# Fitting a minibinder to a helical face of BglG

A protein surface that mixes oily and charged side chains poses a chemical problem: a binder must shield the oily ones from water without burying a charge that has no partner. Here the surface belongs to the transcriptional antiterminator BglG from Thermoanaerobacteraceae, and the binder is a 64-residue, three-helix miniprotein.

Target sequence: MIFNQEISALYKDDYKIALKAIDIISGRLNIKLPEDEAGFIALHLHAAFENSGVSVTMKNTRLVSELVKNIEDMIDRKIETDSIDYLRLITHLKFAIDRIERGMPISNELLVPIKRKFKKAYKIATNVAKLIGNSLDKDVPEDEIGYLAIHIQRLIND

Starting binder: MTEKEAVIEALRELIDWLRARIRSGRGIDRERAERAIRGLEILIEAVRESPGFSLREVLRARFQ

Here is the predicted structure of the unmutated complex.
Amino acid sequence: MIFNQEISALYKDDYKIALKAIDIISGRLNIKLPEDEAGFIALHLHAAFENSGVSVTMKNTRLVSELVKNIEDMIDRKIETDSIDYLRLITHLKFAIDRIERGMPISNELLVPIKRKFKKAYKIATNVAKLIGNSLDKDVPEDEIGYLAIHIQRLIND
Amino acid sequence: MTEKEAVIEALRELIDWLRARIRSGRGIDRERAERAIRGLEILIEAVRESPGFSLREVLRARFQ
Repeated sequence: MIFNQEISALYKDDYKIALKAIDIISGRLNIKLPEDEAGFIALHLHAAFENSGVSVTMKNTRLVSELVKNIEDMIDRKIETDSIDYLRLITHLKFAIDRIERGMPISNELLVPIKRKFKKAYKIATNVAKLIGNSLDKDVPEDEIGYLAIHIQRLIND
Repeated sequence: MTEKEAVIEALRELIDWLRARIRSGRGIDRERAERAIRGLEILIEAVRESPGFSLREVLRARFQ
């Protein structure tokens, strides 16, 4: 499955239920199902939780994966998928996507200092925000860009 | 028993397990479990309506 690592990290509770489902199904069929099936089940469960379509959930999961690759390219560093840095990044990106989709802007009182002090991270965050805005067909507020820049700056300092 | 029927029965068993945990009230997020049940019911219908016979193909089709 293309996005199983993202799914297991982003939708942990749904993934745990999905693994239980795989165990039950495997027992009844007397076969061993691949772990990839748990990811598909988890996406269906998450879509029901969000009251959204499975296709929207998959689109947003794909977007998170693309954003991570874009960030890796711009900071010239691969982020290990089993690392705390990876988990923090994808979780933050998912929450930002959710906020932007809902039109529930985040407030960032530190925007001016962030733009001044973390210029490289802010440039990367601006690129990330453009990708999010294009995918969601929504404007991304500058306060969101600033918030993204804080998290990207942590990756640069590592 | 067909593969499709076996998958449907396994998913129903998971729904029953979740319902039992909701009734007991023991350490379960009721709202999360109720949503999981609804998601599993949707998955069961996808399996039923599939012309397919493979769980992987049924799940893949739902993401197109």

All structures and binding changes here come from computation, not from laboratory measurement. Each variant is made from the best design so far and compared with it, and its mutations carry forward only if it takes that place. Mutations are always in the binder. The starting design has no reliable modelled placement on the target.

## The binder's helices and loop

What happens on mutating tryptophan 17 to glutamate and phenylalanine 63 to alanine? The pair is predicted to be damaging. Helices 1 and 3 each lose an aromatic ring, but neither design docks convincingly, so contacts cannot explain the result.

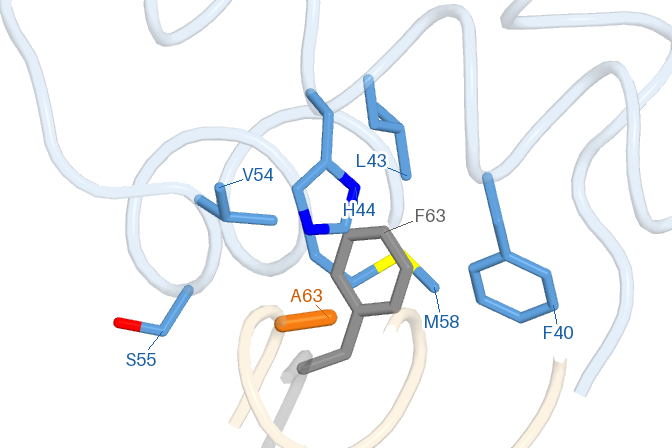
Phenylalanine 63 to alanine near target Phe40 and Met58, with the old side chain gray, the new one orange and target residues blue. The close-ups each come from a single predicted structure, whose polar contacts are dashed; the text counts only contacts that most of the models share.

How does isoleucine 28 to valine fare? This loop mutation is predicted to be damaging. It removes one carbon, and with no settled placement the reason is unclear.

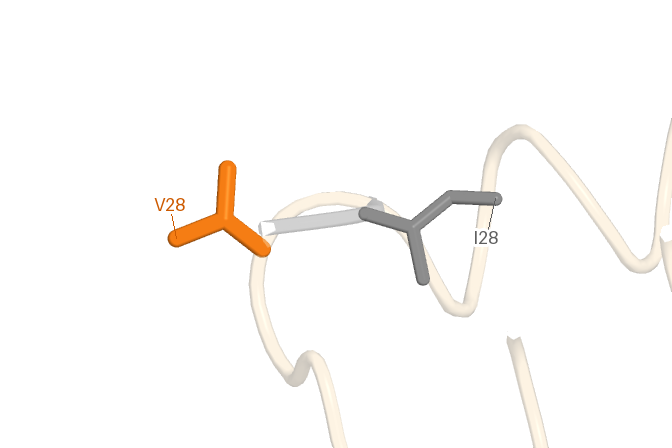
Isoleucine 28 to valine, with the old binder laid onto the new pose and no target residue close enough to draw.

What about alanine 10 to leucine, glutamate 13 to lysine and arginine 35 to phenylalanine? The prediction is that they are damaging. Added oily bulk and a reversed charge leave the binder's position uncertain.

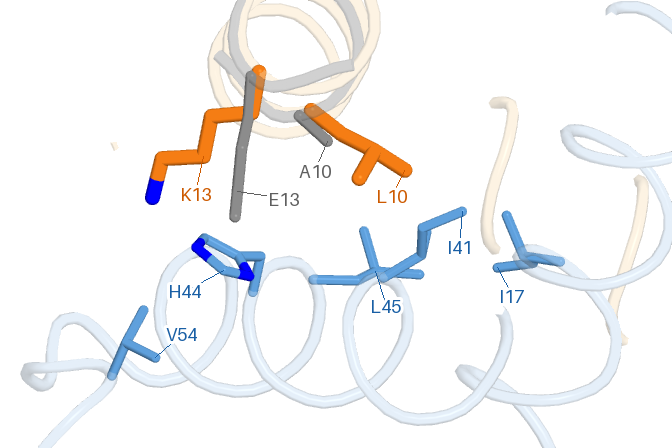
Alanine 10 to leucine and glutamate 13 to lysine near target Ile41 and Leu45, with the old binder laid onto the new pose.

What follows from alanine 6 to asparagine, glutamate 13 to asparagine, arginine 35 to glycine and phenylalanine 63 to leucine? This set is predicted to be damaging. Asparagine and glycine tend to destabilize helices, though there is no dependable interface to inspect.

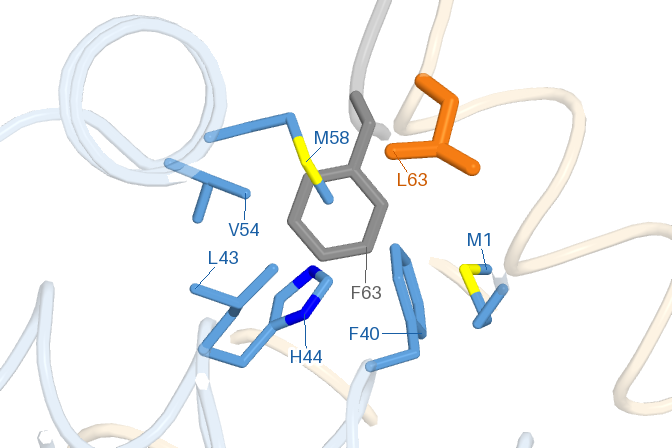
Phenylalanine 63 to leucine near target Phe40, Val54 and Met58.

## Helices 1 and 2 at the interface

How do leucine 11 to phenylalanine, arginine 35 to alanine and alanine 36 to serine fare? They are predicted to be highly advantageous, and this variant becomes the best design so far. A well-defined complex appears. Binder Phe11 rests on target Ala21, Ile25 and Ile41, binder Ala35 meets target Phe49, and binder Ser36 grazes target Asp14, Ile17 and Leu45. A ring filling an oily patch and a small residue allowing close approach are both plausible causes, but neither is tested alone.

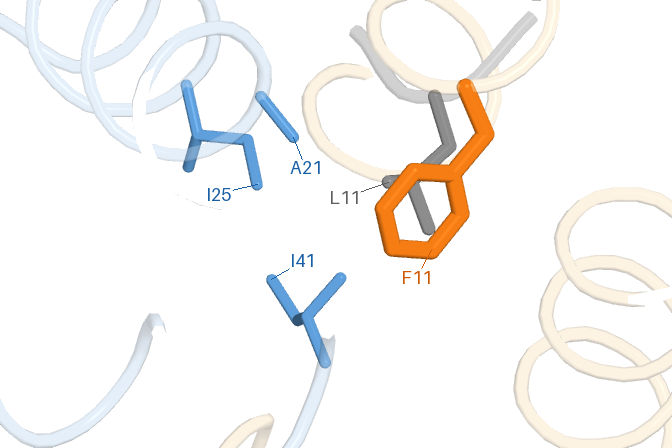
Leucine 11 to phenylalanine beside target Ala21, Ile25 and Ile41.

What comes of alanine 6 to isoleucine, alanine 10 to lysine and alanine 35 to arginine? The trio is predicted to be severely damaging, and the docking becomes unreliable. The binder's alanines lay against target Leu29, Ile24 with Ile25, and Phe49, respectively. Long, charged side chains probably suit the last two spots poorly.

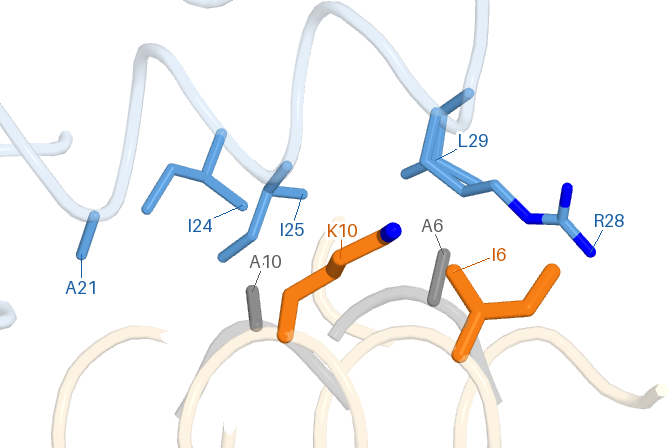
Alanine 10 to lysine and alanine 6 to isoleucine near target Ile24, Ile25 and Leu29.

And alanine 6 to glutamate, leucine 14 to glycine, glutamate 31 to aspartate and alanine 35 to isoleucine? These are predicted to be very damaging, leaving no clear placement. Binder Leu14 covered target Ile17, Lys20, Ala21 and Ile24, which glycine cannot do. The other mutations may also disturb packing on target Leu29 and Phe49.

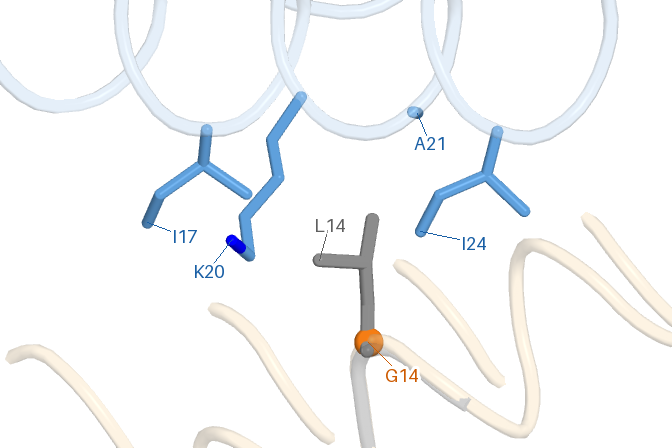
Leucine 14 to glycine beside target Ile17, Lys20, Ala21 and Ile24, with the variant laid onto the earlier design's pose.

What is the effect of glutamate 13 to leucine, serine 36 to alanine, glycine 39 to glutamine and phenylalanine 63 to leucine? The combination is predicted to be strongly damaging. Binder Leu13 still touches target Ile24 but cannot keep the salt bridge to target Arg28. Binder Gln39 gains a hydrogen bond to target His44, while binder Arg38 loses one to the backbone of target Ala48. Glutamine's bulk may displace helix 2.

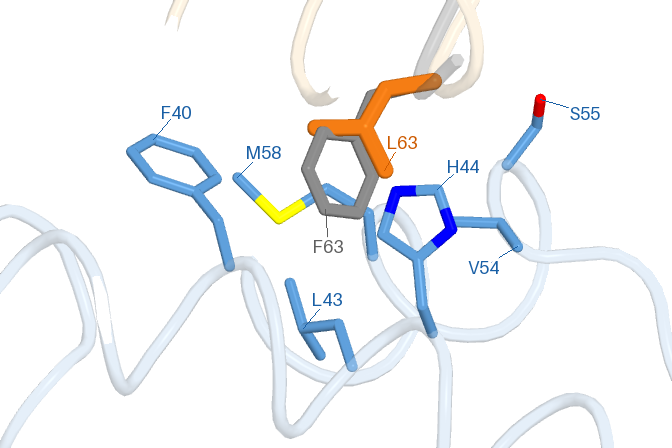
Phenylalanine 63 to leucine beside target Phe40, Leu43, Val54 and Met58.

## Helix 3 and the rest of the contact surface

How does the design respond to tryptophan 17 to phenylalanine, arginine 62 to alanine and phenylalanine 63 to arginine? They are predicted to be damaging. Binder residue 17 leaves target Lys20, and binder residue 63 gives up target Phe40, Leu43, Val54 and Met58. New backbone hydrogen bonds to target His44 apparently do not repay the lost packing.

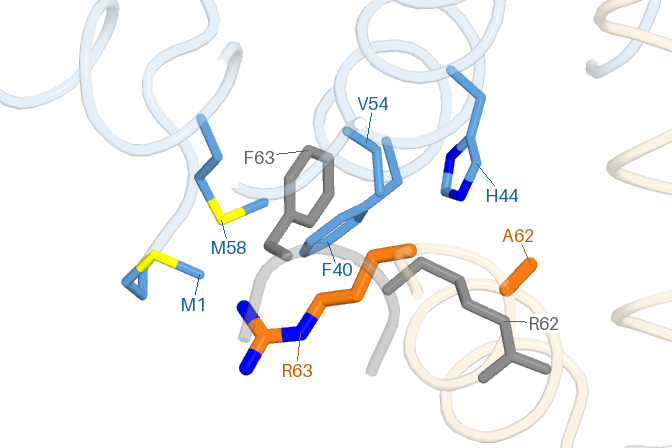
Phenylalanine 63 to arginine and arginine 62 to alanine near target Phe40 and His44, with the old binder laid onto the new pose.

What does isoleucine 28 to valine do in this background? Here it is predicted to be tolerated, with no real gain. Neither side chain makes lasting contact with the target.

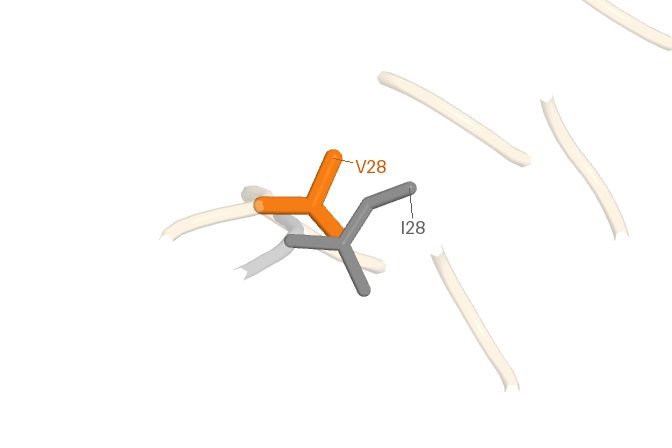
Isoleucine 28 to valine, with no target residue close enough to draw.

What about phenylalanine 63 to leucine alone? This is predicted to be tolerated, though no better. Leucine loses target Leu43 but keeps Phe40, Val54 and Met58, so the ring seems dispensable. The earlier setback involving this mutation probably depended on its companions.

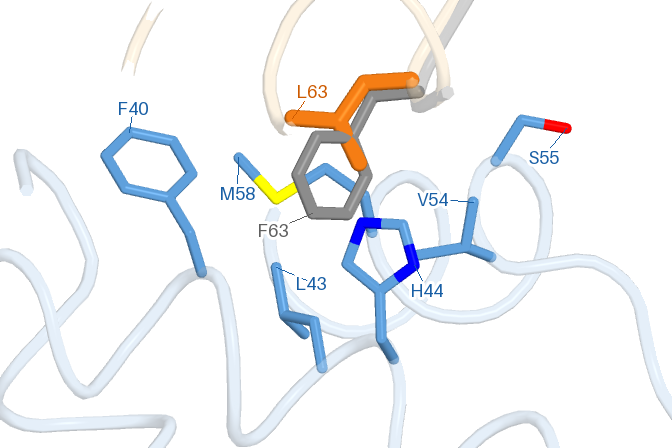
Phenylalanine 63 to leucine beside target Phe40, Val54 and Met58.

What results from glutamate 13 to leucine, alanine 35 to arginine, glycine 39 to valine and phenylalanine 63 to glutamate? A heavily damaging effect is predicted, with no trustworthy complex. The variant removes the partner of target Arg28, adds bulk near target Leu45 and Phe49, and puts a charge by target Phe40. Any of these could contribute.

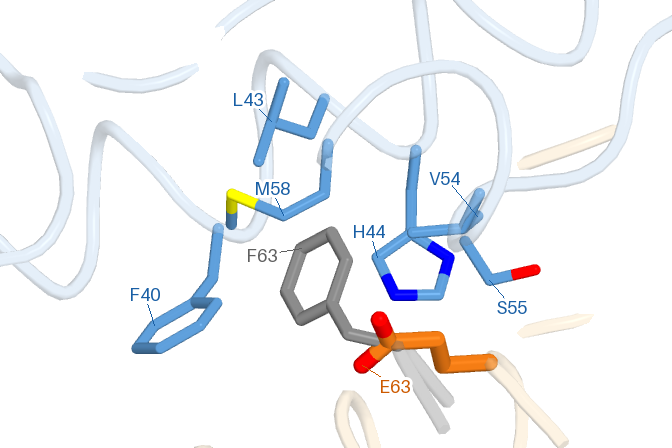
Phenylalanine 63 to glutamate near target Phe40, Val54 and Met58.

How about alanine 6 to leucine, glutamate 9 to aspartate, leucine 14 to methionine and arginine 38 to histidine? Although chemically modest, they are predicted to be very damaging. Binder Leu6 adds contact with target Arg28, but the shorter Asp9 trades a salt bridge to that arginine for a backbone hydrogen bond. Binder Met14 misses target Ile17, and binder His38 drops the hydrogen bond to target Ala48. These losses may add up.

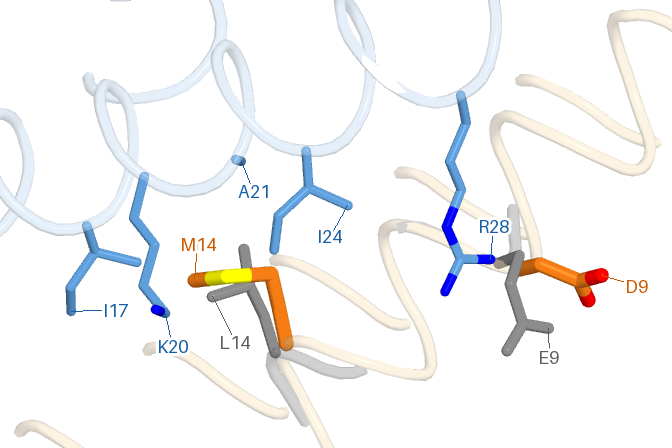
Leucine 14 to methionine and glutamate 9 to aspartate near target Ile17, Ile24 and Arg28.

What happens with alanine 10 to glycine and phenylalanine 63 to alanine? The pair is predicted to be advantageous and gives the new best design so far. Binder Gly10 only brushes target Ile24, Ile25 and Arg28, binder Ala63 retains target Phe40 and Met58, and binder Leu59 gains target His44. Smaller side chains may let the helices settle, but the contacts do not clearly explain the gain.

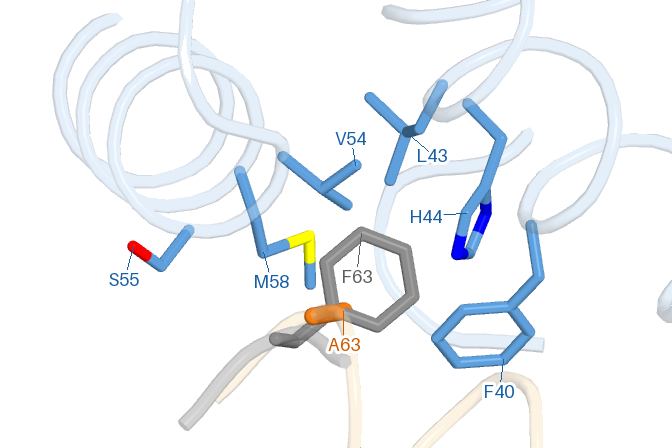
Phenylalanine 63 to alanine beside target Phe40 and Met58.

What of phenylalanine 11 to leucine, alanine 35 to arginine, glycine 39 to leucine and alanine 63 to serine? They are predicted to be severely damaging, and the placement is lost. Binder positions 11 and 35 revert to their starting residues, presumably undoing the fit against target Ile25 and Phe49. Binder Leu39 may also crowd target Leu45.

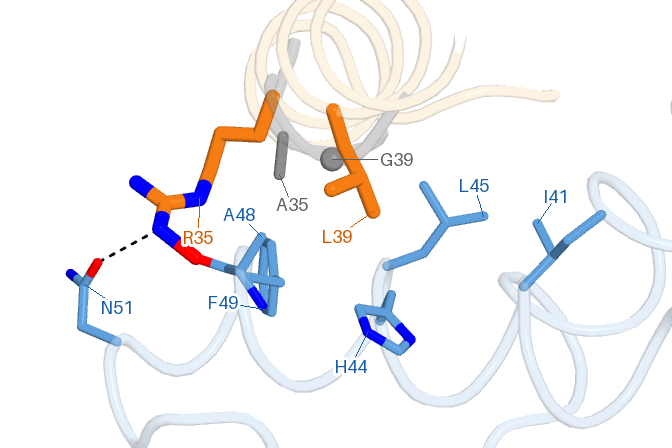
Alanine 35 to arginine and glycine 39 to leucine near target Leu45, Ala48 and Phe49.

## The helix ends and helix 2

How do glutamate 3 to isoleucine and arginine 56 to lysine fare? Both together are predicted to be tolerated, without improvement. Binder Ile3 only skims target Leu29, and binder Lys56 loses the salt bridge to target Glu37, suggesting that neither contact is essential.

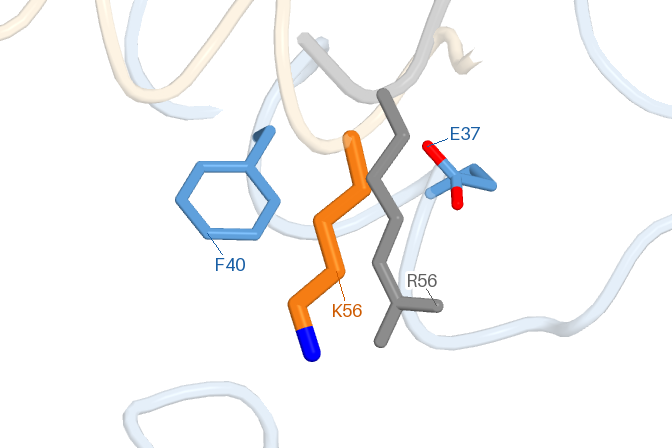
Arginine 56 to lysine near target Glu37 and Phe40.

What follows from alanine 6 to glutamine, isoleucine 28 to valine, glycine 39 to alanine and alanine 61 to arginine? The set is predicted to be advantageous and becomes the best design so far. Binder Gln6 keeps target Leu29 and adds a hydrogen bond to target Arg28. Binder Ala39 packs against target Leu45, where a methyl group may be just enough, and binder Arg32 gains target Asp14 and Ile17. Binder Val28 and Arg61 make no steady contact, but the credit cannot be divided.

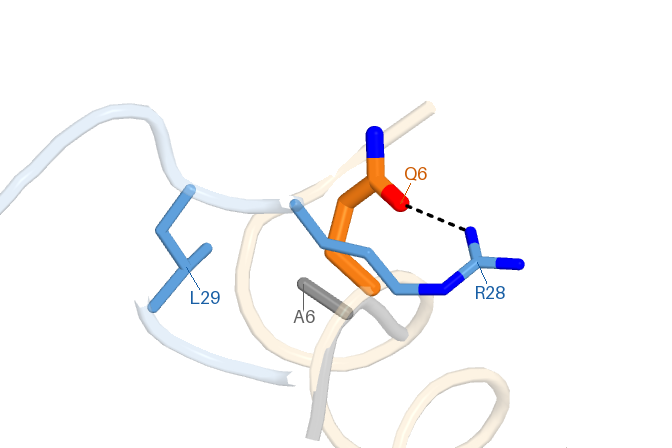
Alanine 6 to glutamine beside target Arg28 and Leu29.

What does glutamate 3 to alanine do? It is predicted to be tolerated and brings no gain. Contact with target Leu29 fades, again suggesting that this binder position contributes little.

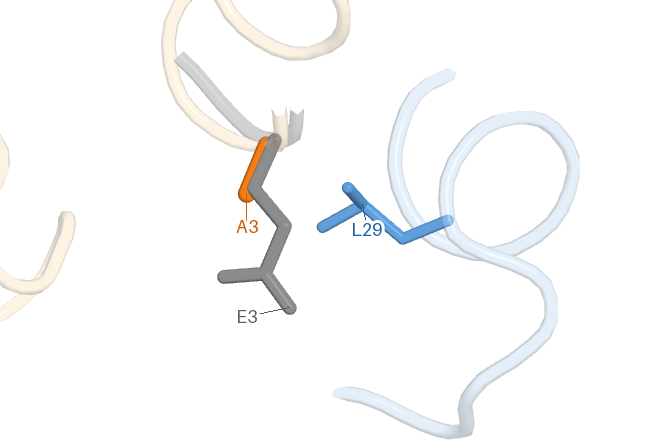
Glutamate 3 to alanine beside target Leu29.

And alanine 46 to aspartate? This helix 2 mutation is predicted to be advantageous and is kept. Neither residue steadily touches the target, so the effect is probably indirect. In helix 3, binder Leu59 gains target Glu37, while binder Arg62 gains target Val54 and a backbone-to-backbone hydrogen bond with target Ser55.

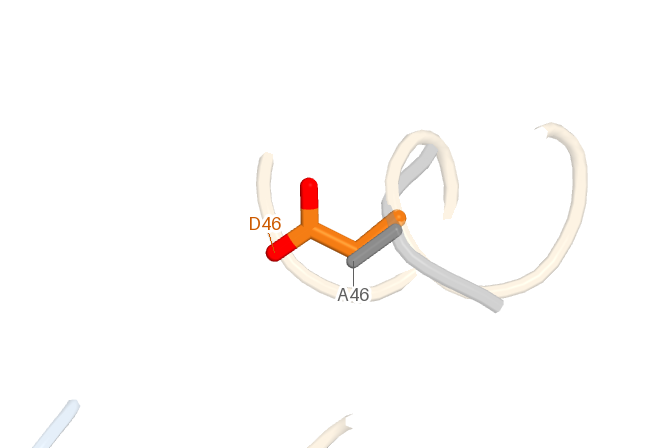
Alanine 46 to aspartate, with no target residue close enough to draw.

## The whole interface

That last variant is the best overall, with a confidently modelled interface and far better predicted binding than the start.

Final binder: MTEKEQVIEGFRELIDWLRARIRSGRGVDRERAEASIRALEILIEDVRESPGFSLREVLRRRAQ

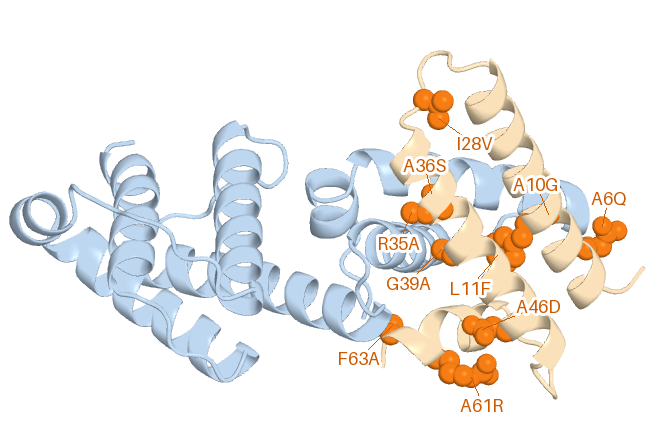
The final complex, with the target pale blue, the binder pale orange and side chains that differ from the start as orange spheres.

The predictions favor oily packing bordered by paired charges, although most mutations were tested only in groups. On binder helix 1, they favor Phe11 against target Ile25, Leu14 across target Ile17 to Ile24, and glycine at position 10. Binder Gln6 and Glu13 provide polar partners for target Arg28.

On helix 2, they favor small alanines at 35 and 39, facing target Phe49 and Leu45, and Arg32 pairing with target Asp13 and Asp14. Aspartate is preferred at binder position 46, away from the contact. On helix 3, binder Leu59 and a nonpolar residue at 63, where alanine suffices, cover target Phe40, while binder Arg60 pairs with target Glu37.

The predictions argue against bulk at binder positions 10, 35 and 39, charge at 63, and giving up Leu14 or the salt bridge from Glu13.